The target is a thioredoxin domain-containing protein from Ixodidae, the hard ticks.

Target sequence, possibly a single domain of the protein: MDLFRGKTLLKKDGTTMSADGALRNKRLICIYFAAQWCPPCRVFTPLLARAYRKAKDEGLPIEVVFVSSDRNVNDMTAYVKSDHEDWPSLPYGDALQAGLRARYKVAGIPTLVVVKADGALVSANGRPDVQTKGSRAFKDWLSCI

Starting minibinder sequence: DLSGLSPELKKTFKEVEKLFKDVADKDPKAKKELKDIRDYLRENPGADPKEVIQVARLFLEKNYGQ

Computed backbone of the complex, before any changes:
């Protein structure tokens, strides 16, 4: 069952795309819970961005989807523009945000939840792996699915 | 105001304040970062003091070469 079925995702350039189009042929989906106001997120986001760019350049079948905990849409938009790579985001205020936090028991930010395309959990705590291994984290997760 | 923080997190925030003492009164960016760290500690009572100190030091290094 597709976790983002029927959703529209926001691209970094402000345009939209269907979740089906964004996630087609991806084996690993990394759900990134963060906010601009969160100082540890500001430290982690550049590390994730560097790892993501390398993984995408190598053609790994992965995607990151940002789920904002920003306090308003303007803060989310500024954060995406200034700090993020070109991964898609769940639109601000989408009800799926609360559902994703509940499903994966997300208690704080930054949190990186790593799932299969059908939403099955691969890792609830992807951030330490990215901090330690960089882009290798994606390869390791892919090897386990 | 540090009301609502555990004793450990109050100590952590006072250490962060000490790191920021030369810039916080002079630069709105530093003052905002200090406020964000305090707000983070209030919303994350399980925050790791070592991580918070490291985040503070990285901010100062990036913005002021400290």
């Amino acid at each position: 069952m597709d976790l983002f079925r029927g959703k529209t995702l926001l691209k970094k350039d402000g345009t939209t795309m269907s979740a089906d189009g964004a996630l087609r042929n991806k084996r690993l989906i990394c759900i990134y819970f963060a906010a601009q106001w969160c100082p540890p997120c500001r430290v982690f986001t550049p590390l994730l961005a560097r790892a993501y760019r390398k993984a995408k350049d190598e053609g790994l079948p992965i995607e990151v989807v940002f789920v904002s905990s920003d306090r308003n849409v303007n803060d989310m938009t500024a954060y995406v523009k200034s700090d993020h790579e070109d991964w898609p985001s769940l639109p601000y205020g989408d009800a799926l945000q609360a559902g994703l936090r509940a499903r994966y028991k997300v208690a704080g930010i930054p949190t990186l939840v790593v799932v299969k395309a059908d939403g099955a959990l691969v890792s609830a705590n992807g951030r330490p792996d990215v901090q330690t291994k960089g882009s290798r984290a994606f390869k390791d997760w892919l090897s386990c699915i | 105001d540090l009301s609502g923080l555990s004793p450990e997190l109050k100590k952590t925030f006072k250490e962060v304040e000490k790191l920021f003492k030369d810039v916080a009164d002079k630069d709105p960016k530093a003052k905002k970062e200090l406020k964000d760290i305090r707000d983070y500690l209030r919303e994350n009572p399980g925050a790791d003091p070592k991580e918070v100190i490291q985040v503070a030091r990285l901010f100062l290094e990036k913005n002021y070469g400290q």

All structures and binding outcomes here are computed predictions, and none has been measured.

## Step 1

The binder's third helix takes two mutations, glutamate 51 to aspartate and leucine 58 to phenylalanine. Glu51 forms a salt bridge with the target's Arg127, and Leu58 rests against the target's Val43. The variant is predicted to bind more weakly, so the starting design remains the parent sequence. Phe58 still meets Val43, but Asp51 only grazes Arg127. The shorter acid probably lacks the reach, though the bulkier ring may also contribute.

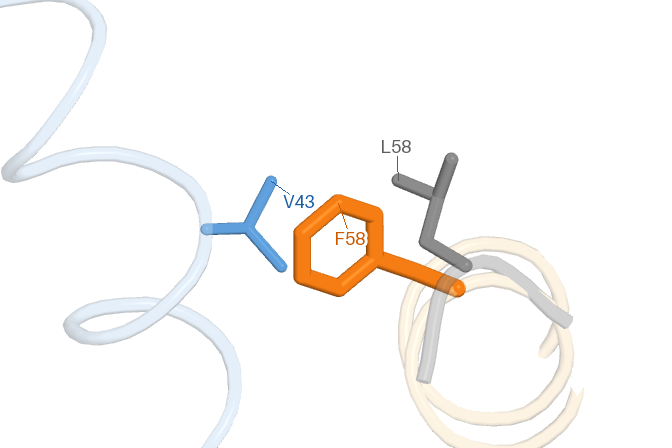
Leucine 58 to phenylalanine beside the target's Val43, with the old side chain gray, the new one orange and the target blue. Here and below, any dashes link polar atoms that lie close in one sampled model; the text counts only contacts that most of the models share.

## Step 2

Binder tyrosine 40 goes to phenylalanine and glutamate 51 to proline. Tyr40, in the second helix, lies over the target's Cys38, Pro39 and Pro40, while Glu51 pairs with its Arg127. Predicted binding is far weaker, and both mutations are dropped. No reliable bound structure emerges. Proline removes a charge and can disturb a helix, and phenylalanine lacks tyrosine's hydroxyl, so either could be responsible.

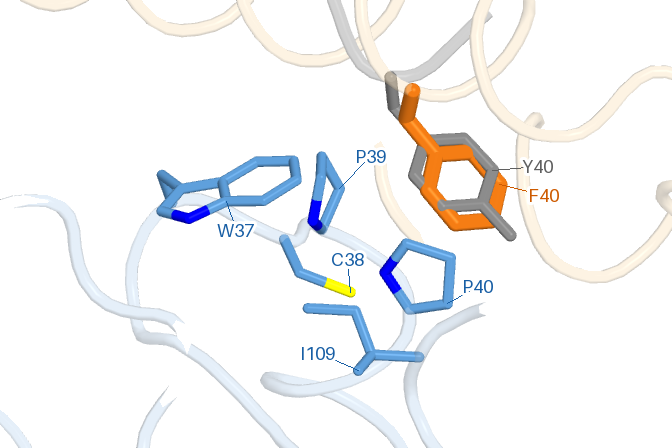
Tyrosine 40 to phenylalanine, with the target's Trp37, Cys38, Pro39, Pro40 and Ile109.

## Step 3

This step changes aspartate 36 to alanine and glutamate 43 to arginine in the binder. Asp36 touches the target's Pro39 and pairs with its Arg42; Glu43 touches the target's Trp37 and pairs with its Arg71. The variant is predicted to bind more weakly and is set aside. Ala36 makes only glancing contact, and Arg43 stays on Trp37 but brings positive charge near Arg71. Losing acids opposite arginines while adding repulsion is a plausible cause.

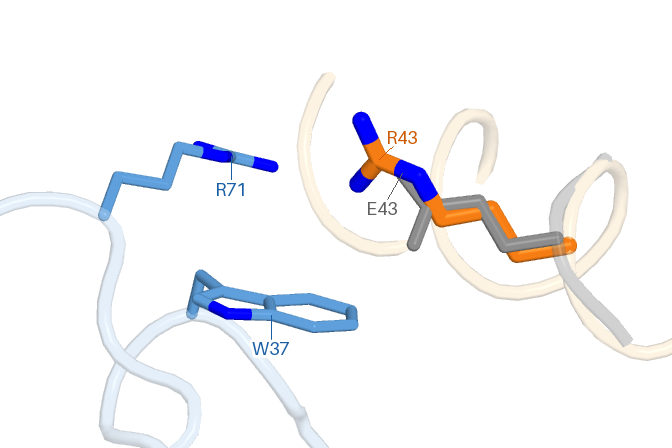
Glutamate 43 to arginine, with the target's Trp37 and Arg71.

## Step 4

Binder tyrosine 40 becomes glutamate, and glutamate 43 becomes proline. Tyr40 covers the target's Cys38 and the adjoining prolines, and Glu43 contacts its Trp37 and Arg71. The result is predicted to bind much more weakly, leaving the parent sequence unchanged. The binder cannot be placed with confidence. A charge probably suits that nonpolar patch poorly, and proline may distort the end of the second helix.

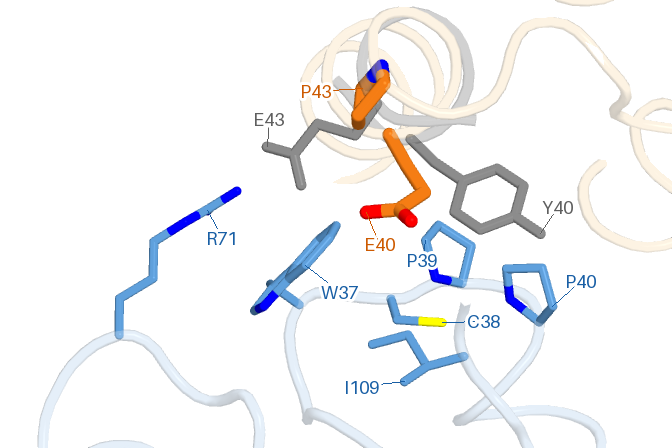
Tyrosine 40 to glutamate and glutamate 43 to proline, laid onto the parent's pose, with the target's Trp37, Pro39, Pro40 and Arg71.

## Step 5

The only mutation is valine 55 to phenylalanine, in the binder's third helix. Val55 nestles against the target's Pro39, Pro40 and Val43. The variant is predicted to bind more weakly and is not kept. Its position on the target is uncertain. Both side chains are hydrophobic, so the likely problem is a ring too large for the space valine fills.

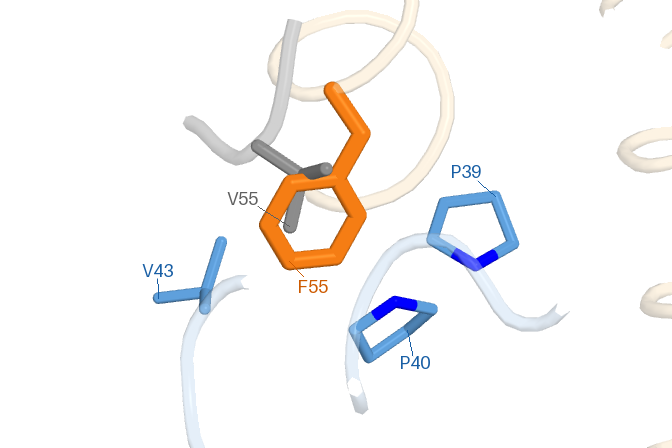
Valine 55 to phenylalanine, with the target's Pro39, Pro40 and Val43.

## Step 6

Here binder tyrosine 40 changes to arginine and glutamate 51 to serine. The tyrosine sits on the target's Cys38, Pro39 and Pro40, and the glutamate bridges to its Arg127. Binding is predicted to be far weaker, so neither mutation stays. There is no trustworthy complex to inspect, but arginine probably covers the prolines less well than a ring, and serine cannot form a salt bridge.

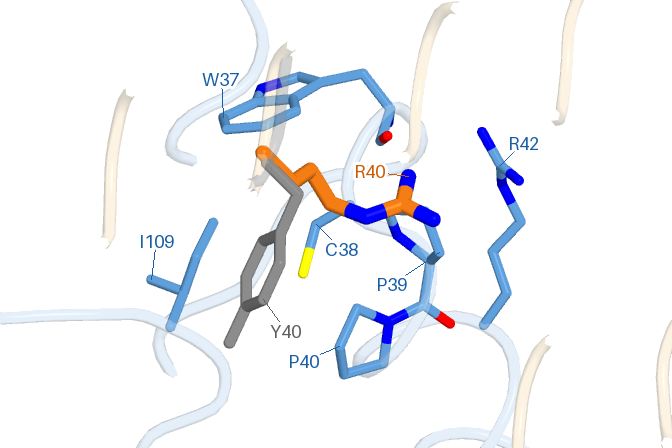
Tyrosine 40 to arginine, laid onto the parent's pose, with the target's Trp37, Cys38, Pro39, Pro40, Arg42 and Ile109.

## Step 7

The binder's mutations are serine 6 to threonine and aspartate 36 to asparagine. Ser6 lies in a loop with no steady target contact, while Asp36 touches the target's Pro39 and pairs with its Arg42. This variant is predicted to bind more tightly and becomes the parent sequence.

Thr6 stays off the interface. Asn36 gives up the salt bridge and lies against the target's Trp37 as well as Pro39, and binder Asn44 gains a hydrogen bond to the backbone of the target's Ile109. The charges rearrange too: binder Lys32 leaves the target's Arg42, binder Lys35 approaches the target's Arg71, and binder Glu43 loses its bridge to Arg71. A neutral amide may fit better beside tryptophan and proline, although the two mutations are not tested separately.

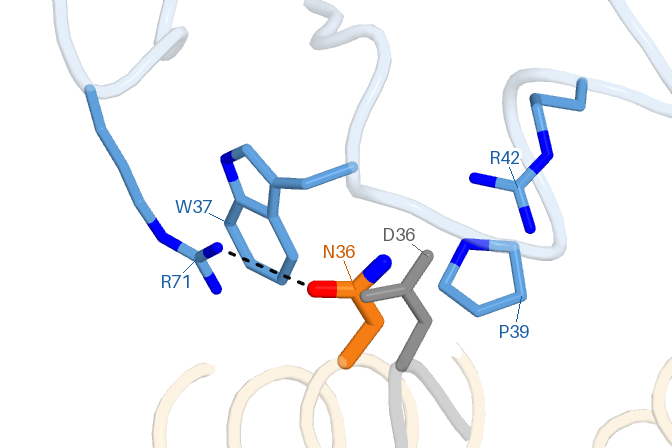
Aspartate 36 to asparagine, with the target's Trp37, Pro39, Arg42 and Arg71.

## Step 8

In the binder's second helix, lysine 35 goes to proline and isoleucine 37 to leucine. Lys35 is near the like charge of the target's Arg71, and Ile37 touches the target's Pro39. The pair is predicted to bind far more weakly and is discarded. No dependable binding mode appears. A mid-helix proline breaks backbone hydrogen bonding, which could outweigh any relief from repulsion, and leucine's shape may also matter.

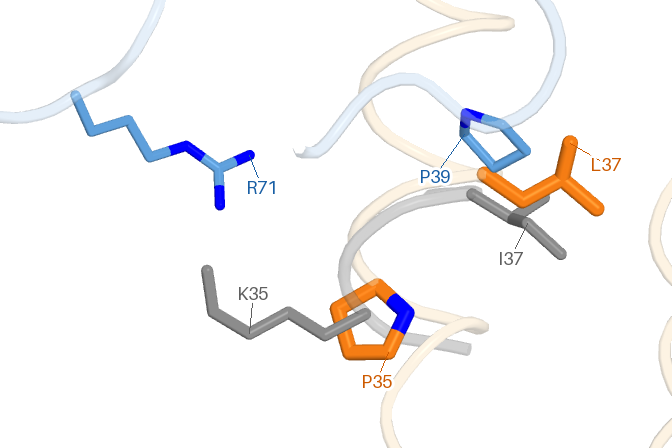
Isoleucine 37 to leucine and lysine 35 to proline, with the target's Pro39 and Arg71.

## Step 9

This step takes binder glutamate 33 to lysine and asparagine 36 to aspartate. Glu33 forms a salt bridge with the target's Arg42, and Asn36 rests on its Trp37 and Pro39. The prediction is weaker binding, and the parent sequence stands. Lys33 now faces Arg42 with the same charge, while Asp36 keeps Trp37 but loses Pro39. Both the repulsion and the reduced packing are plausible costs.

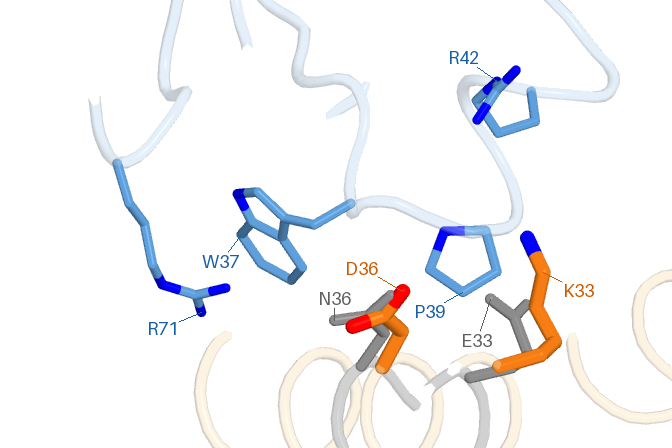
Asparagine 36 to aspartate and glutamate 33 to lysine, with the target's Trp37, Pro39, Arg42 and Arg71.

## Step 10

Binder isoleucine 37, which leans on the target's Pro39, changes to phenylalanine. The variant is predicted to bind more tightly, and it is the new parent sequence. Phe37 has the same partner, while binder Glu51 loses a contact with the target's Pro40. No new contact explains the gain, but aromatic rings often stack well on proline, and this one may cover Pro39 better.

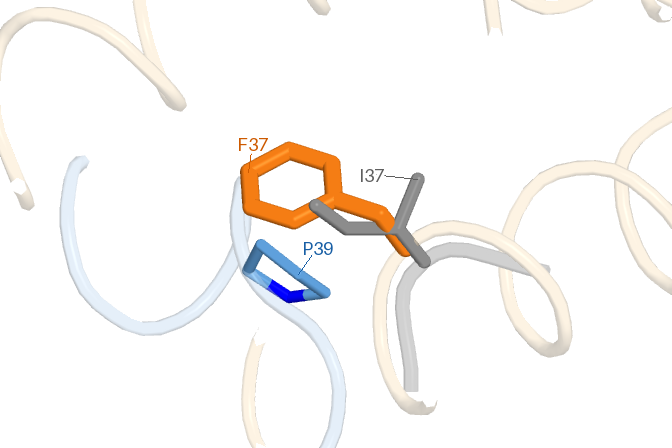
Isoleucine 37 to phenylalanine, with the target's Pro39.

## Step 11

Binder asparagine 36 becomes histidine, and tyrosine 40 becomes phenylalanine. Asn36 touches the target's Trp37 and Pro39. Tyr40 now spans the target's Trp37 through Pro40 and hydrogen bonds to its Ile109 backbone. Predicted binding is weaker, so the mutations are left behind. His36 keeps the asparagine's partners, but Phe40 loses Trp37 and the hydrogen bond. That points to the missing hydroxyl, without excluding a cost from histidine.

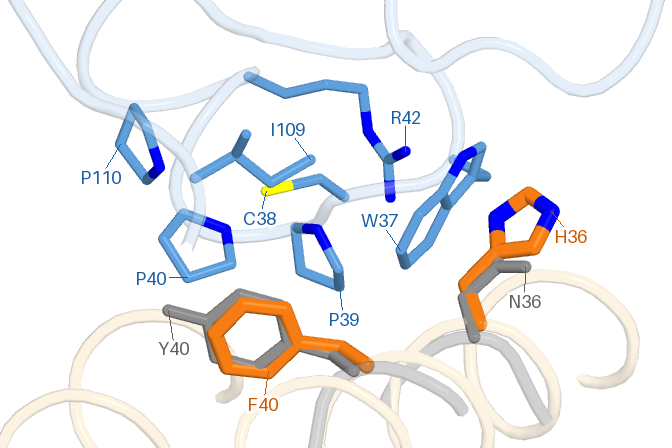
Tyrosine 40 to phenylalanine and asparagine 36 to histidine, with target residues including Trp37, Pro39, Pro40 and Ile109.

## Step 12

The single mutation is binder glutamate 33 to aspartate, at the salt bridge with the target's Arg42. The variant is predicted to bind much more weakly and is not carried forward. Asp33 has no steady target contact. Binder Phe59 comes against the target's Pro39, Arg42 and Val43, while binder Tyr40 loses the target's Trp37 and its hydrogen bond to Ile109. The charge is unchanged, so reach appears to matter: a shorter acid seems to let the whole binder shift.

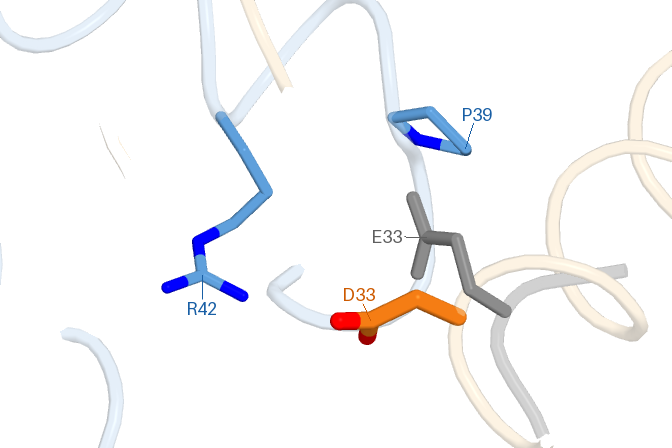
Glutamate 33 to aspartate, with the target's Pro39 and Arg42.

## Step 13

Binder glutamate 33 to aspartate is combined with glutamate 51 to lysine. These glutamates pair with the target's Arg42 and Arg127, respectively. Binding is again predicted to be far weaker, and the parent sequence is retained. Asp33 only brushes Arg42, and Lys51 has no stable partner. In the binder, Phe59 again moves in, Tyr40 loses its hydrogen bond, and Asn36 and Val55 lose some packing. Asp33 alone already has a large effect, so the lysine's share is unclear.

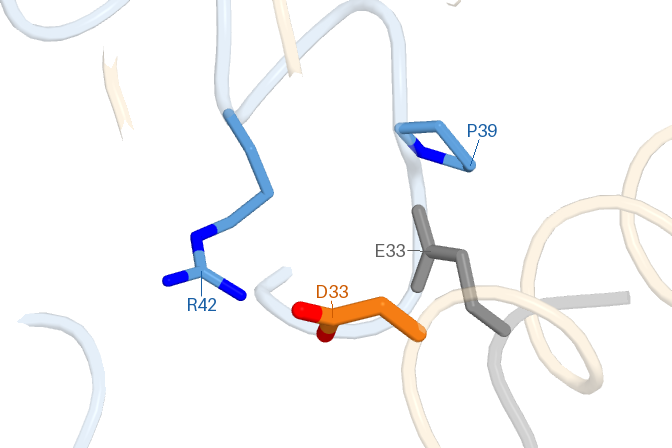
Glutamate 33 to aspartate, shown with the target's Pro39 and Arg42.

## Step 14

Lysine 50, in the binder's third helix and without steady target contact, changes to glutamate. The variant is predicted to bind about as tightly as the parent sequence, which stays in place. Glu50 finds no partner either. An acid probably helps only where it can reach a positive charge.

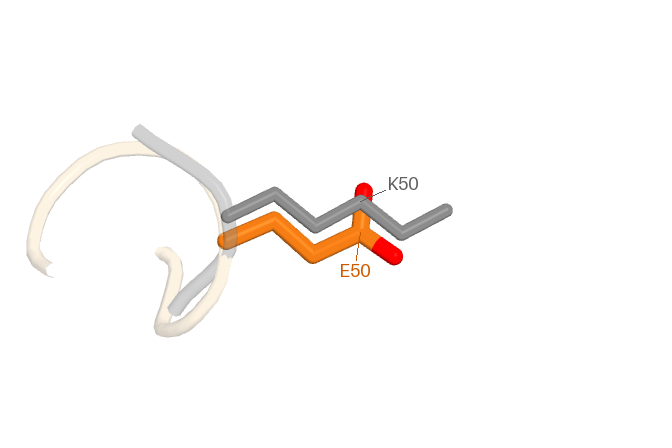
Lysine 50 to glutamate, with no target residue close enough to draw.

## Step 15

The mutations are phenylalanine 37 to leucine and aspartate 39 to asparagine in the binder. Phe37 lies on the target's Pro39, and Asp39 forms a salt bridge with the target's Arg71. The variant is predicted to bind far more weakly and is dropped. Leu37 still meets Pro39, as binder Glu33 now does, but Asn39 scarcely reaches Arg71, and binder Tyr40 loses its hydrogen bond. Removing the ring, the charge or both may unsettle the second helix's placement.

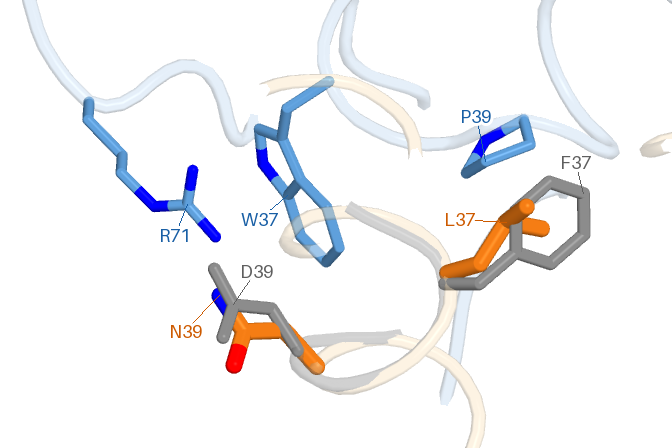
Phenylalanine 37 to leucine and aspartate 39 to asparagine, with the target's Trp37, Pro39 and Arg71.

## Step 16

Binder phenylalanine 37 goes to tyrosine and tyrosine 40 to tryptophan. Phe37 contacts the target's Pro39, while Tyr40 covers its Trp37 through Pro40 and bonds to its Ile109 backbone. Much weaker binding is predicted, and neither mutation is kept. Both new rings retain their partners, including the hydrogen bond, so the contacts do not explain the loss. Crowding or a poorly accommodated hydroxyl is possible.

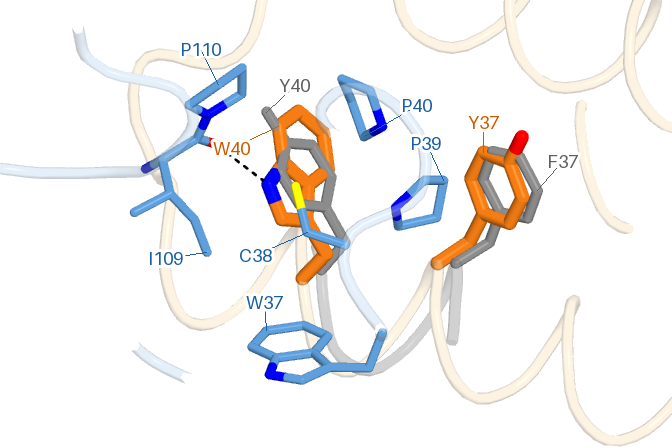
Tyrosine 40 to tryptophan and phenylalanine 37 to tyrosine, with target residues including Trp37, Pro39, Pro40 and Ile109.

## Step 17

Binder glutamate 43, which rests on the target's Trp37, becomes glutamine. Predicted binding is essentially unchanged, and the parent sequence keeps its glutamate. Gln43 lies against Trp37 too. With no salt bridge here in this parent, a neutral side chain of similar shape seems sufficient.

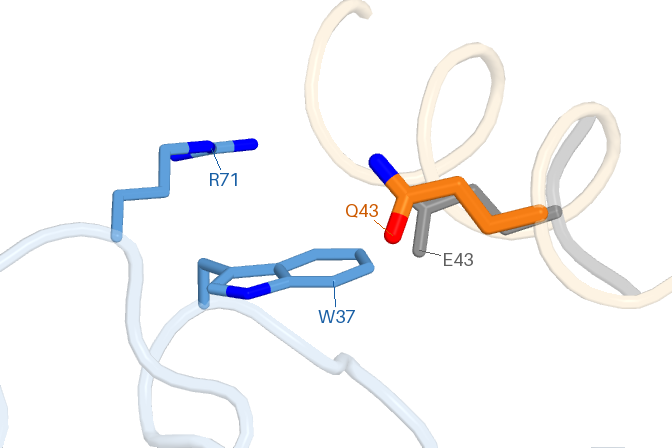
Glutamate 43 to glutamine, with the target's Trp37 and Arg71.

## Step 18

In the binder's first helix, leucine 9 changes to phenylalanine and glutamate 17 to glutamine. Neither has steady contact with the target. The variant is predicted to bind more tightly and takes over as the parent sequence. Both new residues stay off the interface, but binder Asp39 gains contact with the target's Trp37. The effect is probably indirect, perhaps through the packing of the binder's helices, and cannot be assigned to either mutation.

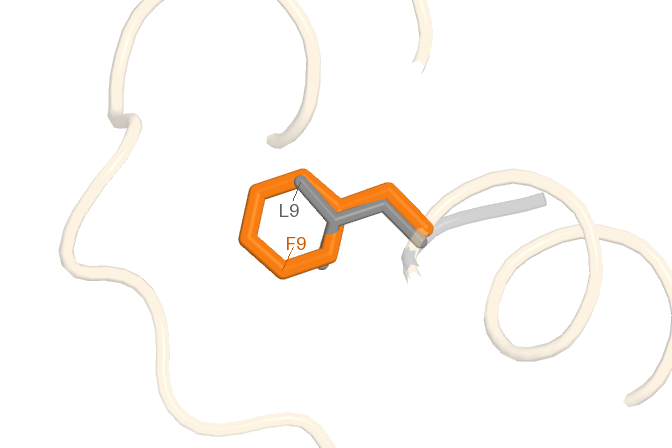
Leucine 9 to phenylalanine, with no target residue near enough to draw.

## Step 19

Binder asparagine 36 goes to aspartate and tyrosine 40 to isoleucine. Asn36 touches the target's Trp37 and Pro39 and now hydrogen bonds to the Trp37 backbone. Tyr40 contacts the target's Trp37 through Pro40 and Ile109, bonding to the latter's backbone. The variant is predicted to bind far more weakly and is set aside. Its bound position is unresolved. Isoleucine lacks both ring and hydroxyl, and aspartate lacks an amide hydrogen bond donor, so both may contribute.

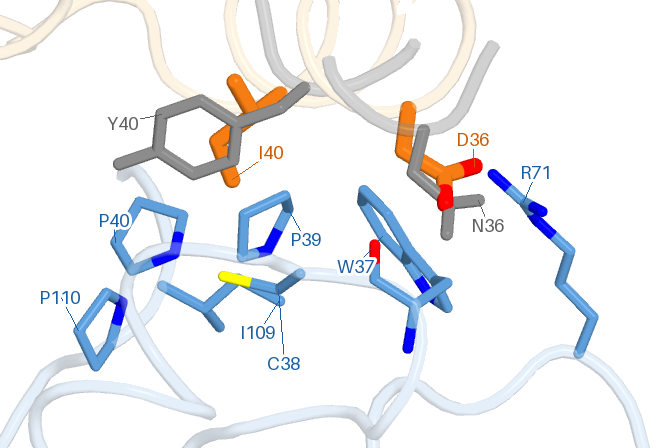
Tyrosine 40 to isoleucine and asparagine 36 to aspartate, with target residues including Trp37, Pro39, Pro40 and Ile109.

## The final design

The best design is the parent sequence from step 18. It carries serine 6 to threonine, leucine 9 to phenylalanine, glutamate 17 to glutamine, aspartate 36 to asparagine and isoleucine 37 to phenylalanine. It is predicted to bind far more tightly than the starting design, with a confidently modelled interface.

Final sequence: DLSGLTPEFKKTFKEVQKLFKDVADKDPKAKKELKNFRDYLRENPGADPKEVIQVARLFLEKNYGQ

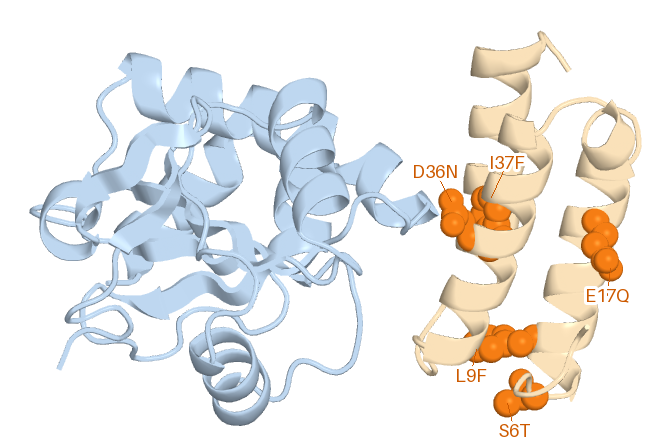
The final complex, with the target pale blue, the binder pale orange and side chains that differ from the start as orange spheres.

## What the target wants

The predictions favor close-fitting cover for the target's stretch from Trp37 to Pro40. On the binder, that means tyrosine at 40, phenylalanine at 37 and a small hydrophobic residue such as valine at 55, which also reaches the target's Val43. Asparagine at 36 bonds to the target's Trp37 backbone, while Tyr40 and Asn44 bond to its Ile109 backbone. Every replacement of Tyr40 is predicted to bind more weakly, although each comes with a second mutation.

Around this patch, the predictions favor acids long enough to reach the target's arginines: binder Glu33 for Arg42 and, on less direct evidence, Glu51 for Arg127. Binder Asp39 and Glu43 both lie on the target's Trp37, and each pairs with Arg71 in some models. Glu43 does so in the final design, though glutamine serves about as well in an earlier parent.

The predictions argue against shortening Glu33 or putting a bulky ring at binder position 55. Paired mutations also suggest avoiding positive charges opposite the arginines, prolines in the contact helices, and charged or nonaromatic residues at binder position 40.